Antibody Fv variants against a polyhydroxyalkanoic acid system protein

The target was the polyhydroxyalkanoic acid system protein from Spongiibacteraceae.

Target sequence (residues cited without a chain prefix): MANIQITHDYTMPADELKAKIDELAAEMAGRYQLQCTWSADNCMKFQRSGASGEIRINDGHLALSLKLGMMLGAFKSTIEKDMKKFLIDTIR

Starting Fv, with heavy (HC) and light (LC) chains each numbered sequentially: VH: EVKLVESGGGLVKPGGSLKLSCAASGFTISDYLMSWVRQTADKRLEWVASIFKEDDPAYSGSVKGRFTISRDIARNILYLQMSSLRSEDTAMYYCARVTRSIIAFDHWGQGTLVTVSS VL: DVVVTQTPLSLPVSLGDQASISCRSSEVDPDDNDNNLVEWYLQKPGQSPKLLIYKASNRYPGVPDRFSGSGSGTDFTLKISRVEAEDLGVYYCFDQGDYSDKFGGGTKLEIK

Modelled complex:
Amino acid sequence: MANIQITHDYTMPADELKAKIDELAAEMAGRYQLQCTWSADNCMKFQRSGASGEIRINDGHLALSLKLGMMLGAFKSTIEKDMKKFLIDTIR
Amino acid sequence: EVKLVESGGGLVKPGGSLKLSCAASGFTISDYLMSWVRQTADKRLEWVASIFKEDDPAYSGSVKGRFTISRDIARNILYLQMSSLRSEDTAMYYCARVTRSIIAFDHWGQGTLVTVSS
Amino acid sequence: DVVVTQTPLSLPVSLGDQASISCRSSEVDPDDNDNNLVEWYLQKPGQSPKLLIYKASNRYPGVPDRFSGSGSGTDFTLKISRVEAEDLGVYYCFDQGDYSDKFGGGTKLEIK
Repeated sequence: MANIQITHDYTMPADELKAKIDELAAEMAGRYQLQCTWSADNCMKFQRSGASGEIRINDGHLALSLKLGMMLGAFKSTIEKDMKKFLIDTIR
Repeated sequence: EVKLVESGGGLVKPGGSLKLSCAASGFTISDYLMSWVRQTADKRLEWVASIFKEDDPAYSGSVKGRFTISRDIARNILYLQMSSLRSEDTAMYYCARVTRSIIAFDHWGQGTLVTVSS
Repeated sequence: DVVVTQTPLSLPVSLGDQASISCRSSEVDPDDNDNNLVEWYLQKPGQSPKLLIYKASNRYPGVPDRFSGSGSGTDFTLKISRVEAEDLGVYYCFDQGDYSDKFGGGTKLEIK
């Protein structure tokens, strides 16, 4: 089992932030078949068989976690790099 | 046309080593999650190992520490180095490709037979 | 310890029959709320496995629409509405639920 943990700081307004998180969710759904659902105003869940995770928003901070099964763990480094790049490039 | 051709199987004694190869054509292996899946004599299938891009491989518990998945991107070849072989490792070894968007074994080779026997 | 069980082990049919194959997982991780991503594979005699269904119900391109997948949680079903000679072989499910990455034991579809 493999785990991704990412933290990221932001200053953009909340409405803009949620739109950018929706863009990330669309990328993850297309690339990894993750079902992405807002479970609260400050939390998006990612789910599929063999993977689960969330993005949580806390007062200028994002916390992203993803838990991966054995085979999907071979995607860990690529998923982590792609998510980090998206956050750095698009979420200020 | 996507094609996967395994080779390197054979007869080996318990405790021995063997290196399998999978030559890929019609696609670039570095763009896909590449896997080994084995089929034992009773026809059961078992996922063995997978590797993607940054060489962050994953292994089933039954082979971890004994097998190493690797690849030669320039030659478009996937490898499985097997060590400390046991009789339960006897199987047909398939090379399989996983496309990220569907996350399933969408192409398989013909297999190469490994027999571990005294 | 996750076990993926397929039933039946052998399914004798006549051509044109409807066929139904079951795949069941023994455990569900409380953190995994959606277990709908089972794959189905067919291994015809003398061939390697081929993908039929991914994400429990999506047909891989080129797979006839007489194949359908359904199910959720720990229970999944593959149905063939009218069996043809090219459908004979061994069917396997692959379950990534509970982070396990296990194949079912196989179901042999064969002529009576």

All structures and outcomes reported here were predicted by computation and remain unverified by experiment.

The first variant, HC S50R and HC I51V with LC N33Q, was predicted to be deleterious relative to the starting design, which remained the baseline. The original HC residues had grazed A74, HC S50 also M71, and LC N33 had lain near Q47. The variant could not be placed reliably on the target, possibly because a bulky, charged arginine suited the nonpolar surface around M71 poorly.

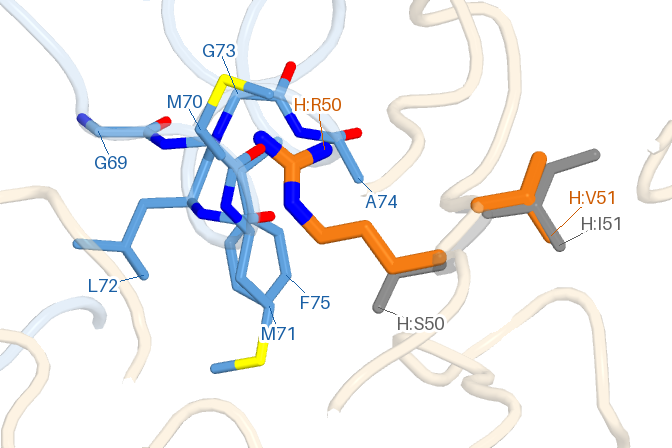
HC S50R and HC I51V overlaid on the baseline pose near M71 and A74, with old side chains gray, new ones orange and target residues blue. Each close-up shows one of several predicted models, with close polar atoms joined by dashes; the description keeps to bonds found in a majority of the models.

Combining HC F52S, HC F105E and LC L37P gave a large predicted loss, with no dependable binding mode. In the baseline, HC F52 had rested against F75 and T78, HC F105 against M71, and LC L37 against R48 and S49. Removing the ring beside F75, placing a charge beside M71 or constraining CDR-L1 with proline could each have contributed.

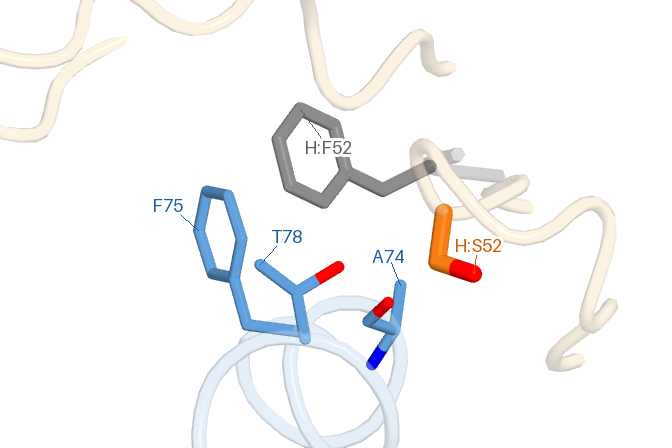
HC F52S overlaid on the baseline pose beside A74, F75 and T78.

HC K53D alone was predicted to strengthen binding and entered the baseline. Where the CDR-H2 lysine had only brushed T78, aspartate formed a hydrogen bond, suggesting that a short acceptor suited this edge of the target helix. HC D56 also gained contact with K76, although LC Q96 lost its backbone hydrogen bond with G50.

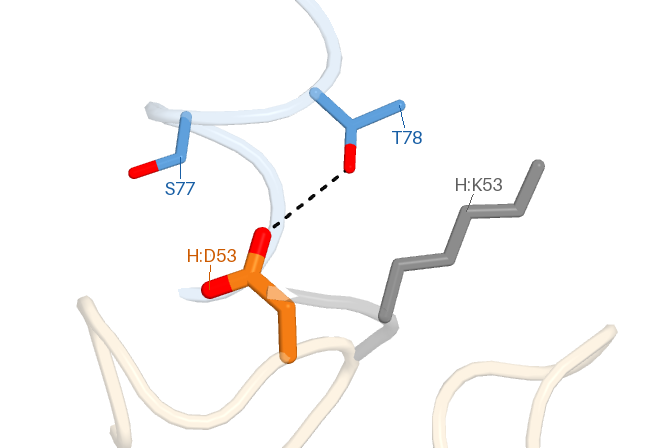
HC K53D beside S77 and T78.

LC D32G with LC D101A was predicted to be neutral and was not kept. Glycine gave up marginal CDR-L1 contacts with Q47, R48 and S49, while alanine in CDR-L3 lost a hydrogen bond to the M71 backbone and most of the packing there. Shifts elsewhere, including a new salt bridge from HC D55 to K81, may have compensated.

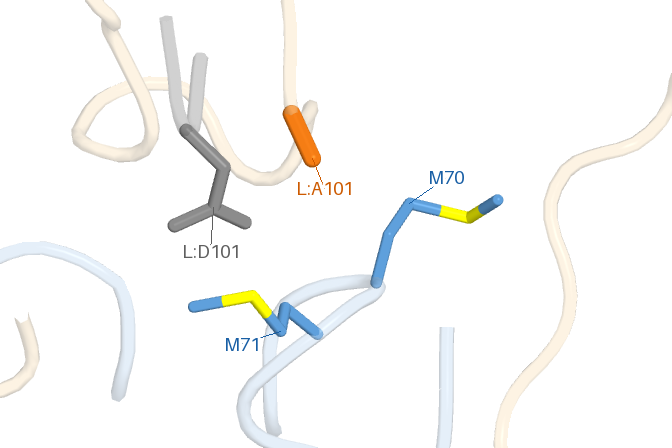
LC D101A beside M70 and M71.

With HC L33M, LC Q96I and LC D98F, the modelled interface improved, and all three were carried forward. In CDR-L3, LC D98 had scarcely reached the target, whereas phenylalanine lay across M1, G50 to S52 and K67 to G69. LC I96 traded a hydrogen bond to R48 for packing against L72, and HC M33 in CDR-H1 exchanged A74 for M71 while retaining F75. Better nonpolar coverage was a plausible cause, though no edit was tested alone.

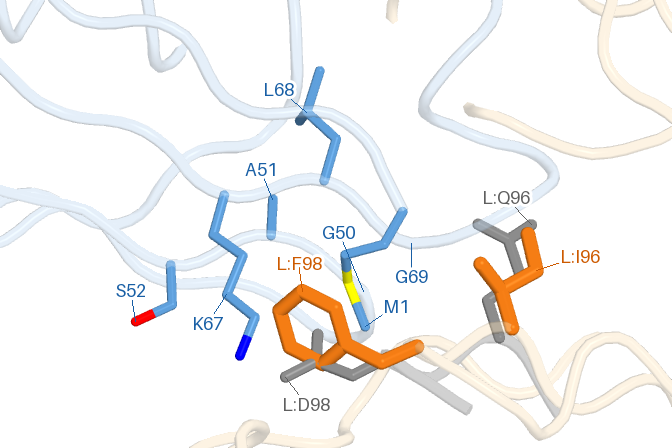
LC D98F and LC Q96I with M1, G50 to S52 and K67 to G69.

LC L37E with LC F98I was predicted to be harmless but offered no advance, so the baseline stood. Glutamate replaced packing against R48 with a salt bridge, while the smaller isoleucine kept much of the phenylalanine's footprint but no longer covered L68 and G69. HC R100 lost its salt bridge with D82, so gains and losses may have cancelled.

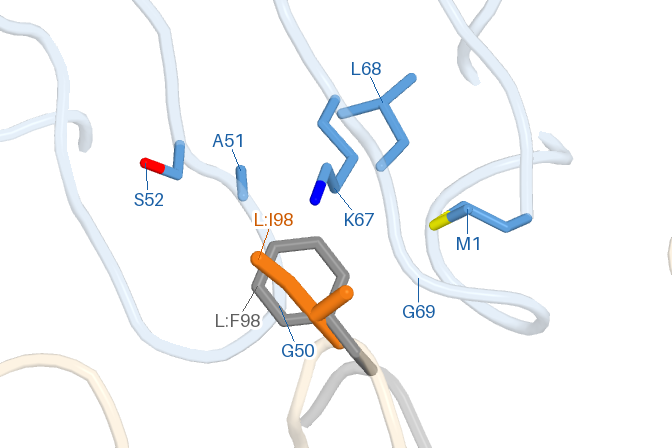
LC F98I with M1, G50 to S52 and K67 to G69.

HC F52P and HC I103V together were predicted to be severely harmful, and no credible complex emerged. HC F52 had covered F75 and T78, and HC I103 in CDR-H3 had nestled among Y32, Q33, R48 and L72. Proline removed an aromatic ring and may have distorted CDR-H2, while valine offered less reach. The outcome echoed the variant containing HC F52S, although neither isolated that position.

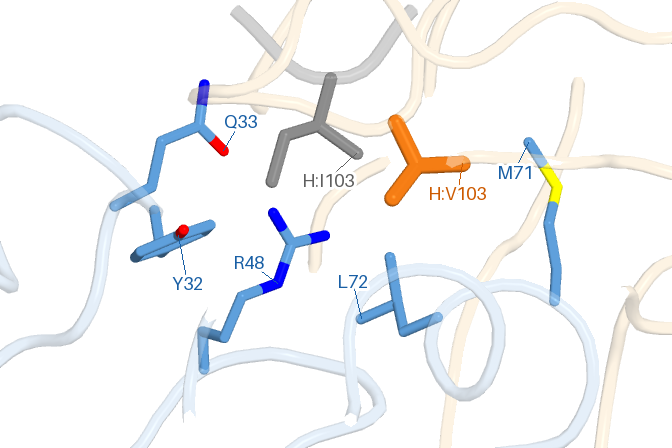
HC I103V overlaid on the baseline pose among Y32, Q33, R48 and L72.

Introducing HC I102K and LC D101Q left predicted binding essentially unchanged, and neither was retained. HC position 102 bonded to Q33 through its backbone, which lysine could supply as well as isoleucine. LC Q101 lost the hydrogen bond to the M71 backbone but lay against M70 and M71, again suggesting that the aspartate was dispensable.

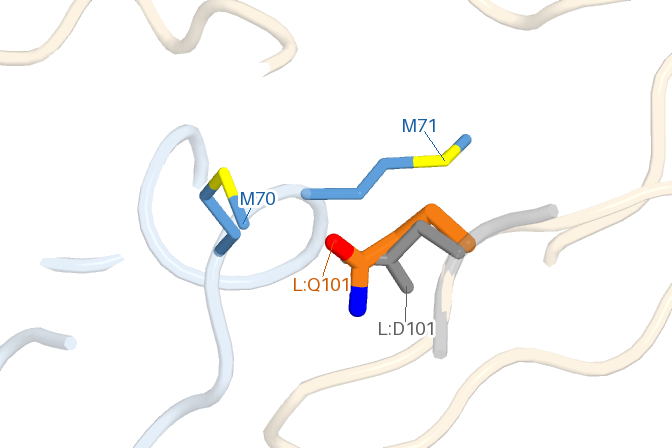
LC D101Q beside M70 and M71.

HC D56N with LC D101A was predicted to be beneficial and became the baseline. The CDR-H2 asparagine kept contact with A74 and K76 and a hydrogen bond to S77, losing the bond to the S77 backbone. Alanine still packed against M71, and LC F98 gained a backbone hydrogen bond with M70. Shedding charges may have made these positions easier to bury. LC D101A had earlier appeared in a neutral variant, but in a different background, so the credit could not be divided.

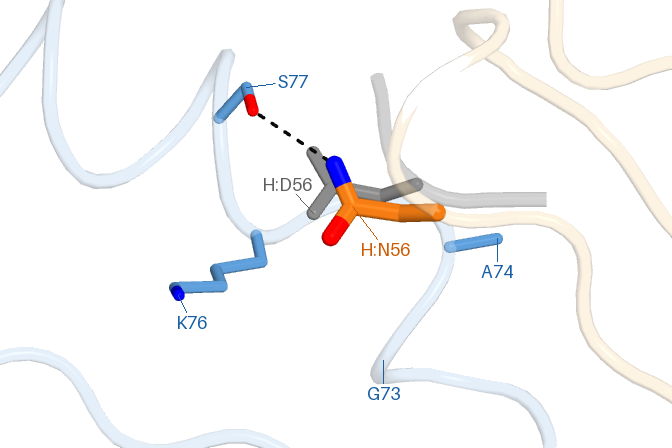
HC D56N beside A74, K76 and S77.

The conservative pair HC S101T and LC K55R brought neither a predicted gain nor a loss and was set aside. In CDR-H3, serine had skimmed G30, R31 and Q33, and threonine made a backbone hydrogen bond to Q33. In CDR-L2, arginine leaned on Q33 as lysine had, consistent with their similar chemistry.

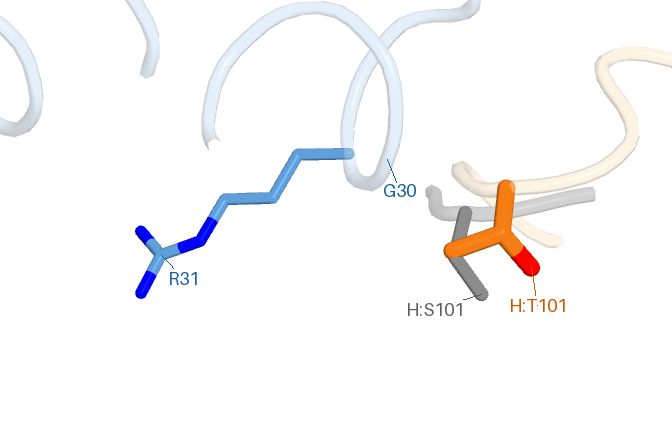
HC S101T near G30 and R31.

With HC D53Y, LC L37H and LC G97S, the modelled interface deteriorated sharply. All three original residues made only glancing contacts in this baseline. Tyrosine added a hydrogen bond to K81, histidine packed against S49 and serine remained marginal, while HC N56 lost contact with K76. These changes did not explain so large a loss.

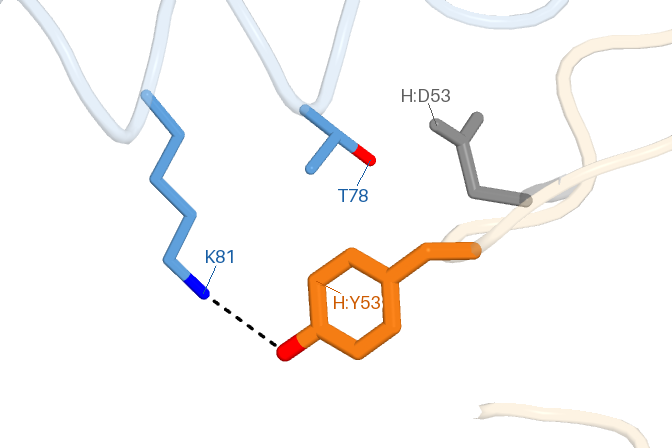
HC D53Y near T78 and K81, with the baseline binder overlaid on the variant's pose.

LC V38P with LC D95L was predicted to be helpful, and both joined the baseline. Neither new residue held a stable target contact, and of the old pair only LC D95 had grazed S49. HC S101 gained a backbone hydrogen bond with R31. Any benefit was presumably indirect, perhaps arising from the shape or internal packing of CDR-L1 and CDR-L3.

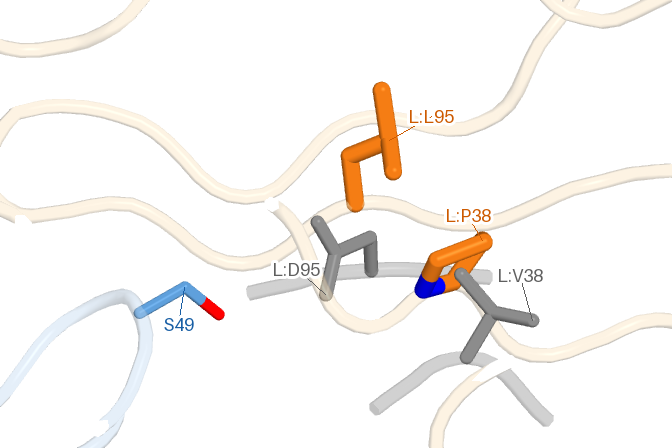
LC D95L and LC V38P with S49.

The predicted effect of HC F105L with LC L37F was neutral, leaving the baseline in place. Leucine in CDR-H3 lost the contact with M71, whereas the larger LC F37 kept R48, reached Q33 and Q35, and made a backbone hydrogen bond to S49. Added packing at one site may have offset its loss at the other.

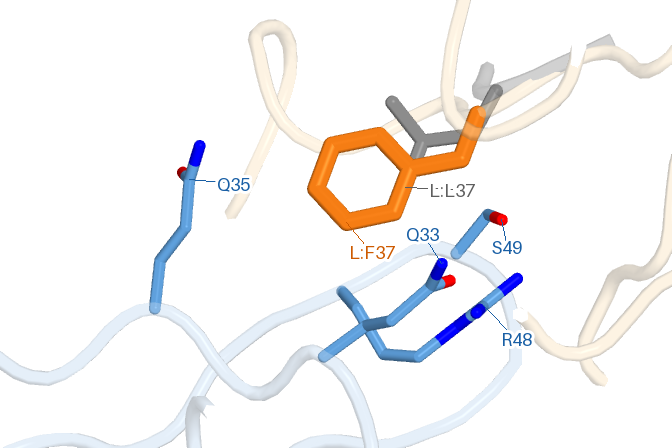
LC L37F among Q33, Q35, R48 and S49.

HC D55W with LC D32G made little difference to predicted binding and was not adopted. Tryptophan in CDR-H2 only skirted S77, as aspartate had, so its bulk added no packing. Glycine lost contact with S49 and a hydrogen bond to the G50 backbone, but neighboring LC D31 and LC N33 formed hydrogen bonds to S52 and Q47, respectively, possibly compensating.

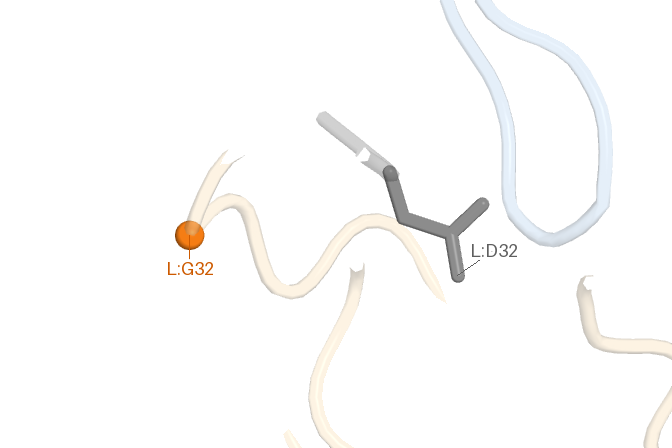
LC D32G, with the baseline binder overlaid on the variant's pose and no target residue close enough to draw.

HC A58G with LC F94E was predicted to weaken binding. Both original residues, in CDR-H2 and CDR-L3, had packed against M71, and neither replacement did. HC N56 also lost its contacts with A74 and S77. Removing a methyl group and exchanging an aromatic ring for a carboxylate probably made the site less hospitable to the target methionine.

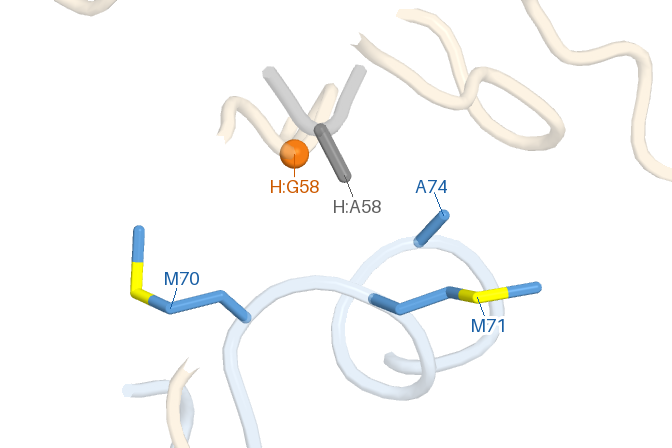
HC A58G near M70, M71 and A74.

HC N56M alone was predicted to be neutral and was not kept. Methionine retained K76 but lost the A74 contact and the S77 hydrogen bond, while HC M33 picked up A74 and HC D53 engaged S77 and T78. The asparagine's hydrogen bond therefore appeared replaceable.

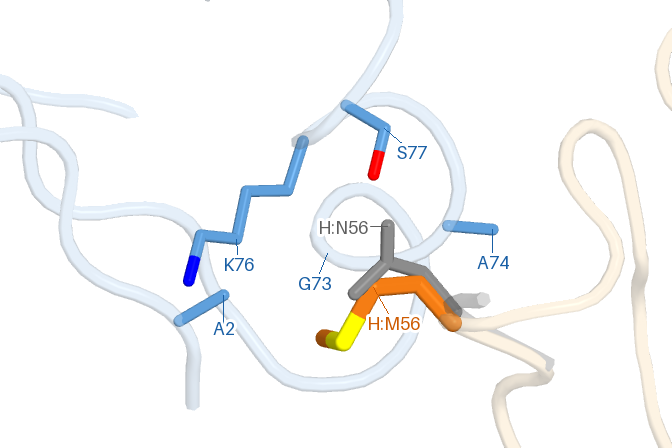
HC N56M near A74, K76 and S77.

The best design carried HC L33M, K53D and D56N with LC V38P, D95L, Q96I, D98F and D101A. It showed a large predicted gain over the start, and its interface was modelled with confidence.

Its sequence was: VH: EVKLVESGGGLVKPGGSLKLSCAASGFTISDYMMSWVRQTADKRLEWVASIFDEDNPAYSGSVKGRFTISRDIARNILYLQMSSLRSEDTAMYYCARVTRSIIAFDHWGQGTLVTVSS VL: DVVVTQTPLSLPVSLGDQASISCRSSEVDPDDNDNNLPEWYLQKPGQSPKLLIYKASNRYPGVPDRFSGSGSGTDFTLKISRVEAEDLGVYYCFLIGFYSAKFGGGTKLEIK

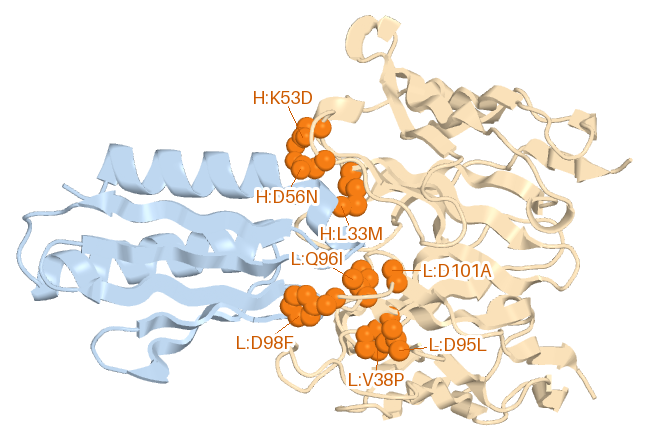
The whole final complex, with the target pale blue, the binder pale orange and side chains that differ from the start as orange spheres.

Overall, the predictions favored a nonpolar enclosure for M71, supplied by HC W47, A58 and F105 and LC F94, I96 and A101. They also favored HC M33 and aromatic HC F52 against F75, and a large hydrophobic residue at LC 98 over M1, G50 to S52 and K67, where phenylalanine served and isoleucine was tolerated alongside another edit. Around this core, HC R100 paired with D82, HC I103 packed against Y32, the CDR-H3 backbone bonded to R31 and Q33, and LC D31 paired with K67.

Beside the helix bearing S77 and T78, the models preferred aspartate to lysine at HC 53, the only gain traced to a single edit, and accepted uncharged asparagine or methionine at HC 56. LC P38 and LC L95 were favored as a pair without steady target contact, while HC 55, HC 102, LC 32 and LC 101 tolerated change. On the evidence of combined edits, the predictions argued against replacing HC F52, against introducing charge near M71 at HC 50, HC 105 or LC 94, and against the combination of HC D53Y, LC L37H and LC G97S.